# Reading a nanobody interface with a phage protein

The target is an HK97 gp10 family phage protein from Gemella, possibly a single domain of it.

Target sequence: MSNIISIGISDFGLQEYLETYPLKVHIIADKAAYKAAKEGRALLLVTSPVKSGRYARGWSVRNNTTVASGIEYVVHNKNSPYSVHLLEDGHEMFIRGVYTGKRVAGIPHFEKAKEKAGDLFEQYFDDGLRSLD

Starting nanobody sequence: QVQLVESGGGLVQAGGSLRLSCAASGFTHPIMAAWWYRQAPGKEREWVAAITMGIGTTWYADSVKGRFTISRDNAKNTVYLQMNSLKPEDTAVYYCNVYVDVSPEGIEDYWGQGTQVTVSA

The site centres on a target helix running through Arg41, Ala42, Leu43, Leu45 and Val46, with a loop and strand nearby. All three of the nanobody's CDR loops reach it. Numbering is sequential along each chain, not by an antibody scheme.

Every structure and effect here is a model's prediction, untested by experiment. Each mutant is compared with the parent sequence, the best binder design up to that point.

## W59F and Y99W

Problem: Binder Trp59 in CDR2 rests on target Thr47. Tyr99 in CDR3 contacts target Leu45 and Ala56 and hydrogen-bonds to the Lys51 backbone. What happens when both rings change?

Solution: The mutant ranks worse and has no reliable pose. Losing the tyrosine hydroxyl may matter, but this pair cannot separate the causes.

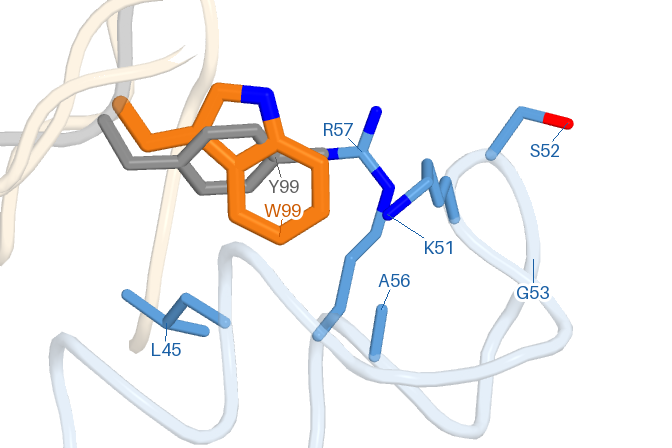
Y99W near target Leu45, Lys51 and Ala56, with the old side chain gray, the new one orange and target residues blue. These views use one predicted model apiece and draw its polar contacts as dashes; the text goes by what most predictions agree on, which may be fewer bonds.

## I55L and E105D

Problem: Binder Ile55 in CDR2 lies against target Glu39 and Leu120, while the backbone of Glu105 in CDR3 hydrogen-bonds to target Lys78. Do conservative replacements matter?

Solution: Together they are predicted to impair binding, and the placement becomes uncertain. Moving a branch or shortening an acid may be enough to disturb the fit.

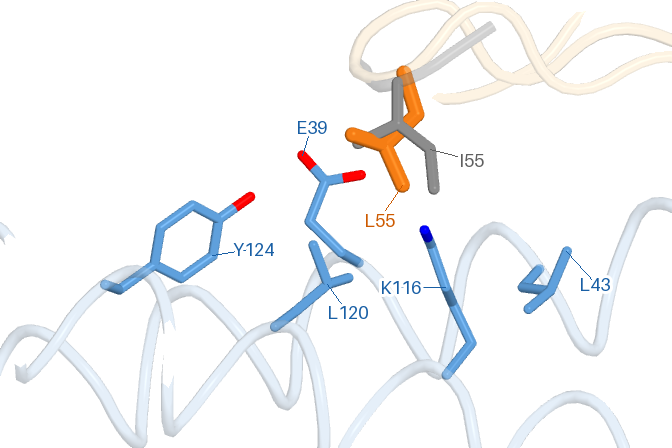
I55L beside target Glu39, Leu43 and Leu120.

## W59F

Problem: What if only binder Trp59, over target Thr47, changes?

Solution: The ranking is essentially unchanged, and the parent stays. Phe59 merely grazes target Val46, so the larger ring seems dispensable. This points toward Y99W as the earlier liability.

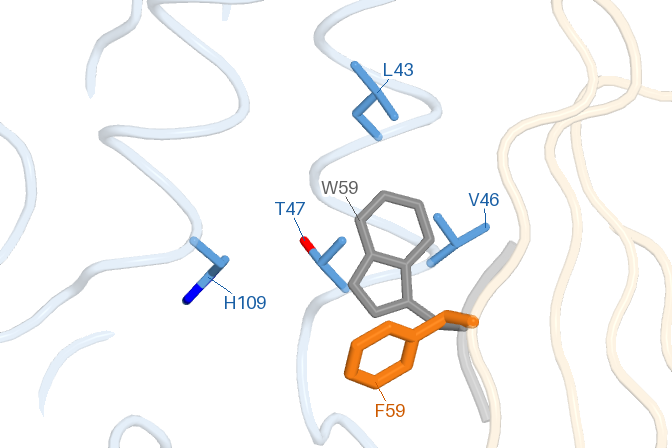
W59F beside target Val46 and Thr47.

## I55W and E105D

Problem: Can a large ring replace binder Ile55 against target Glu39 and Leu120, while Glu105, by target Lys78, is again shortened?

Solution: The modelled interaction gets weaker, with no dependable pose. Bulk alone cannot explain both results at position 55, since leucine is no larger than isoleucine. Shape, or the shared E105D, could be responsible.

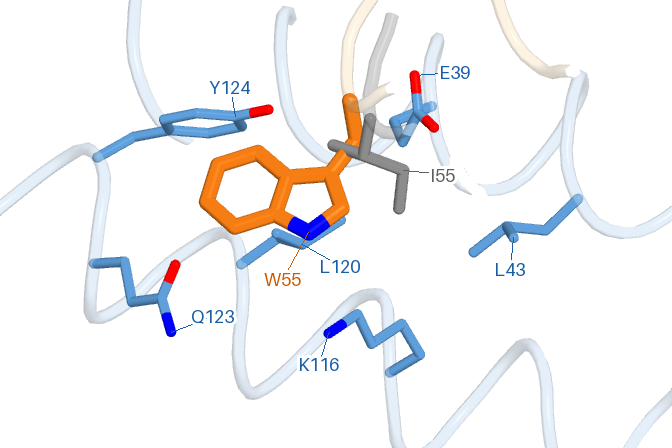
I55W beside target Glu39, Leu120 and Tyr124.

## T57V and E105D

Problem: Binder Thr57 in CDR2 touches target Leu43. How does valine fare there, paired with the shorter acid near target Lys78?

Solution: The mutant ranks level with the parent, which is retained. Val57 still meets target Leu43. Asp105 keeps the backbone bond and adds a salt bridge to target Lys78, but binder Ser103 loses its bond to target Arg41. E105D looks tolerable here, casting suspicion on the Ile55 replacements.

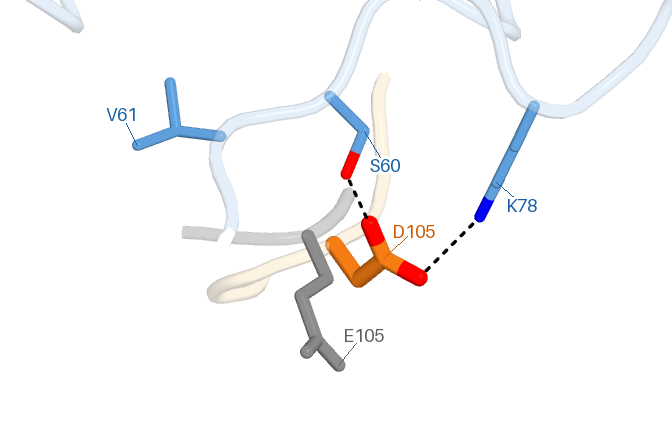
E105D near target Ser60, Val61 and Lys78.

## T57V and G106L

Problem: Binder Gly106 in CDR3 only brushes target Arg41. What does leucine do there, alongside valine replacing Thr57 on target Leu43?

Solution: This pair is predicted to improve binding and becomes the parent sequence. Val57 keeps its contact, and Leu106 finds no lasting partner. Binder Ile55 now reaches target Lys116, and Pro104 packs against target Val61. The loops may sit better, though neither mutation can be credited alone.

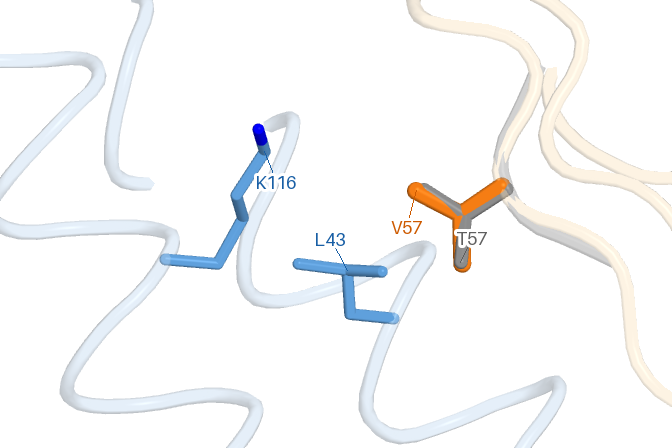
T57V beside target Leu43 and Lys116.

## W59L and S103W

Problem: Binder Trp59 covers target Thr47, and the backbone of Ser103 in CDR3 bonds to target Arg41. What follows from shrinking one and enlarging the other?

Solution: The mutant is inferior by the score. Leu59 touches target Val46 and Thr47, but Trp103 holds no stable contact. Binder Tyr99 trades target Ala56 for Arg57, Pro104 leaves target Tyr34, and framework Trp47 leaves target Lys51. The new bulk may displace CDR3, although Leu59 could contribute.

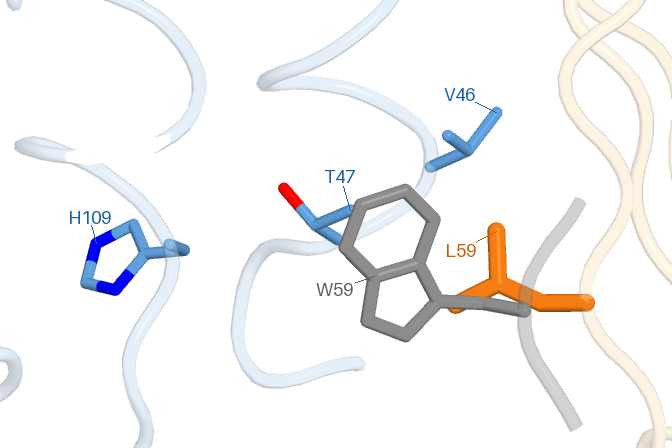
W59L beside target Val46 and Thr47.

## M32E and D109F

Problem: Binder Met32 in CDR1 lies against target Arg41, Ala42 and Leu45, while Asp109 in CDR3 forms a salt bridge with target Arg57. Can an acid and a ring take their places?

Solution: The mutant ranks far worse, and the model cannot place it reliably. Glutamate probably suits the partly nonpolar patch poorly, and phenylalanine cannot form a salt bridge. Either could be costly.

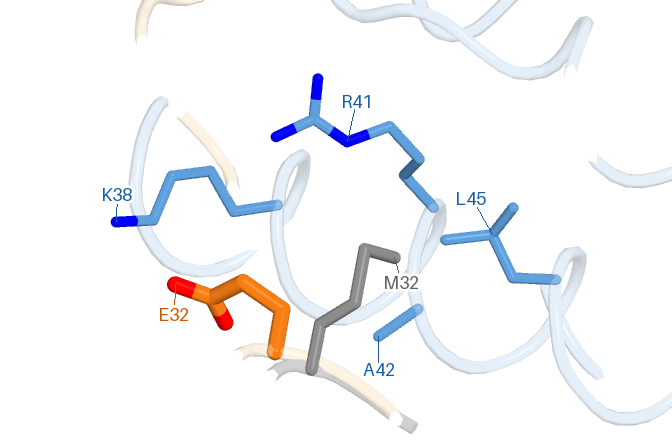
M32E among target Lys38, Arg41, Ala42 and Leu45.

## W35R and P104T

Problem: Binder Trp35 in CDR1 covers target Leu45, Val46 and Lys51. Pro104 packs against target Tyr34 and Val61, and its backbone bonds to Arg41, Ser60 and Val61. How do polar replacements fare?

Solution: They are predicted to weaken binding greatly, leaving no trustworthy pose. Arginine would bring positive charge to nonpolar groups and a lysine, while threonine may loosen a backbone that proline holds in shape. Their shares are unknown.

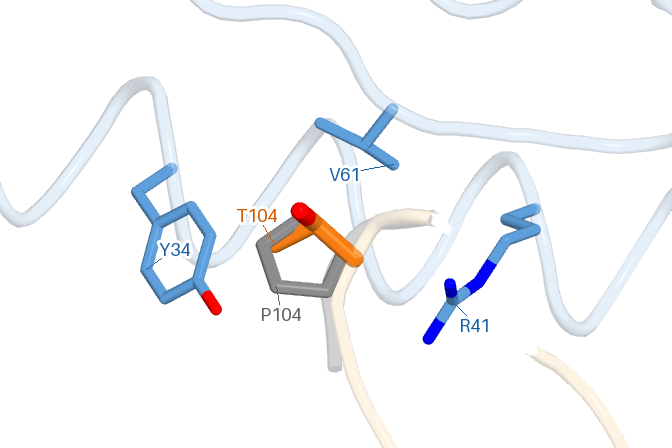
P104T near target Tyr34, Arg41 and Val61.

## V57E

Problem: Binder Val57 sits on target Leu43. What does a negative charge do here?

Solution: The modelled interaction gets stronger, and this mutant becomes the parent. Glu57 still touches target Leu43 and forms a salt bridge with Lys116, the likely source of the gain. Binder Trp59 adds contacts with target Leu43 and Val46, and Ile107 with target Leu45, although Trp47 leaves target Lys51.

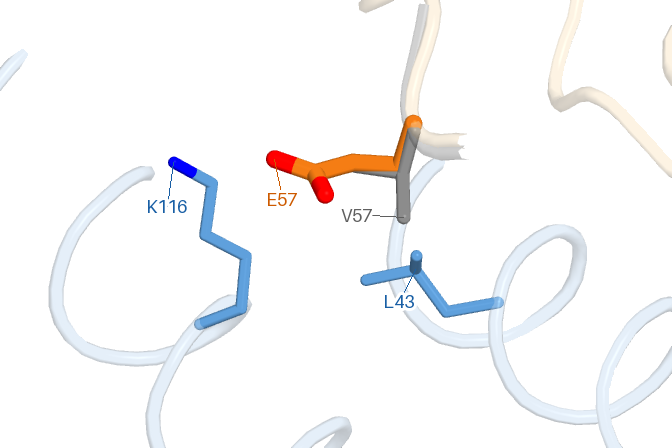
V57E beside target Leu43 and Lys116.

## G54N

Problem: Binder Gly54 in CDR2 scarcely meets target Glu39. Does an amide side chain make a difference?

Solution: Predicted binding is about the same, so the parent stands. Asn54 packs against target Glu39 and hydrogen-bonds to it. Perhaps that bond only repays the cost of displacing water.

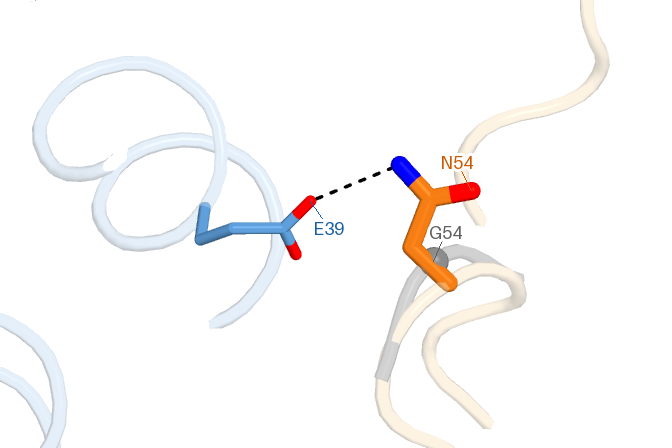
G54N beside target Glu39.

## T52I and W59F

Problem: Binder Thr52 in CDR2 contacts target Ala42, Leu43 and Val46, while Trp59 now spans target Leu43, Val46 and Thr47. How do isoleucine and phenylalanine compare?

Solution: Superior by the score, this mutant is the next parent. Ile52 meets target Ala42 and Leu43, and Phe59 meets Val46 and Thr47. Binder Trp47 and Tyr99 regain target Lys51, while Ala50 loses target Val46, and Ile55 and Glu57 lose target Leu43. W59F was neutral in an earlier parent, so removing a hydroxyl from this nonpolar patch is the likelier benefit, though T52I is not isolated.

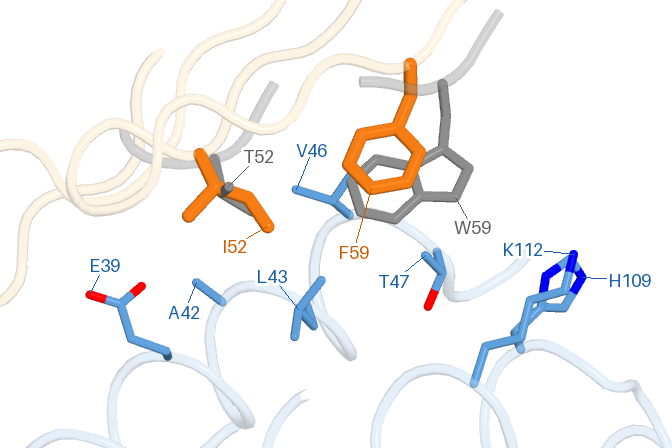
T52I and W59F along target Ala42, Leu43, Val46 and Thr47.

## W35M and G54N

Problem: Binder Trp35 rests on target Leu45 and Val46, and Gly54 skims target Glu39. What do methionine and asparagine bring?

Solution: The pair is predicted to strengthen binding, and both mutations carry forward. Met35 contacts target Val46 and Lys51, Asn54 hydrogen-bonds to target Glu39, and binder Ala50 recovers target Val46. G54N alone changed little earlier, so a flexible, uncharged methionine may be helping the surfaces settle together, although the two could cooperate.

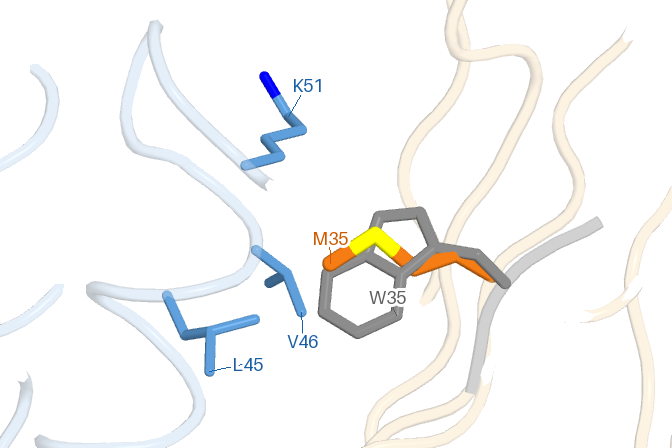
W35M near target Leu45, Val46 and Lys51.

## I52F

Problem: Binder Ile52 now nestles against target Ala42, Leu43 and Val46. How does a ring fare there?

Solution: The mutant ranks much worse, without a credible pose. Phenylalanine is also hydrophobic, so its size and flat shape are the probable trouble.

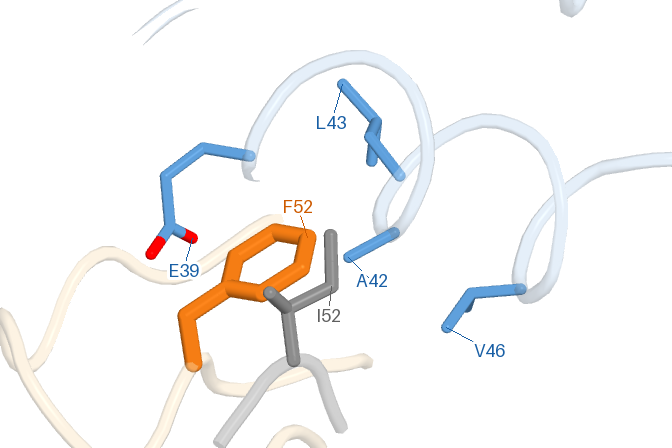
I52F against target Ala42, Leu43 and Val46.

## I52Y

Problem: What if tyrosine replaces binder Ile52 on the same patch of target Ala42, Leu43 and Val46?

Solution: This is predicted to impair binding severely, and the pose is again unresolved. Both rings fare badly, suggesting crowding with or without a hydroxyl.

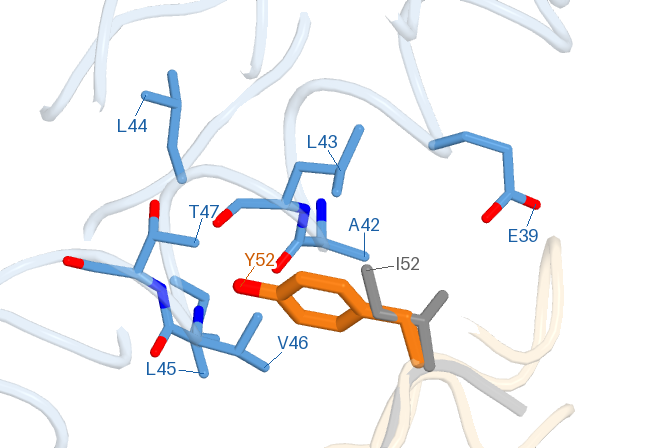
I52Y laid onto the parent's pose, near target Ala42, Leu43 and Val46.

## What the target asks of a binder

The best design carries W35M, T52I, G54N, T57E, W59F and G106L. It ranks far better than the start, with a confidently predicted interface.

Final sequence: QVQLVESGGGLVQAGGSLRLSCAASGFTHPIMAAMWYRQAPGKEREWVAAIIMNIGETFYADSVKGRFTISRDNAKNTVYLQMNSLKPEDTAVYYCNVYVDVSPELIEDYWGQGTQVTVSA

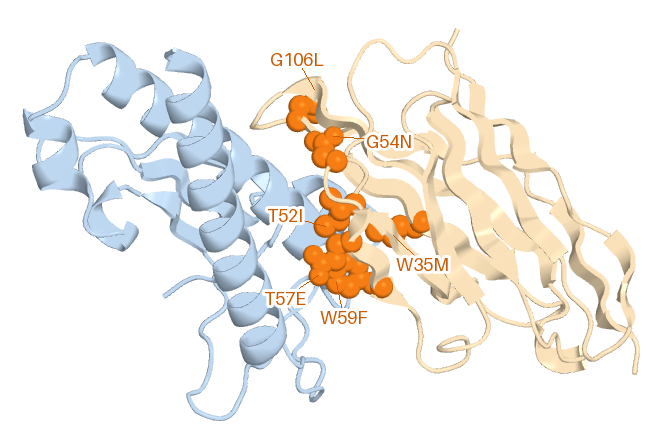
The final complex, with the target pale blue, the binder pale orange and side chains that differ from the start as orange spheres.

The predictions favor well-fitted nonpolar side chains over target Ala42, Leu43 and Val46: binder Met32, Met35, Ala50 and Ile52, with Phe59 extending to target Thr47. Around these they favor acids facing the target's positive charges, with Glu57 at target Lys116, Asp101 at target Lys38 and Arg41, and Asp109 at target Arg57. Binder Asn54 can bond to target Glu39 but offers little alone.

They also favor keeping binder Ile55, Tyr99 and the Ser103–Pro104 segment, whose backbone bonds to target Arg41, Ser60 and Val61, though these positions were changed only in paired mutants. The clearest thing to avoid is an aromatic ring at binder position 52. Charges at 32 or 35 and bulk at 103 are also suspect.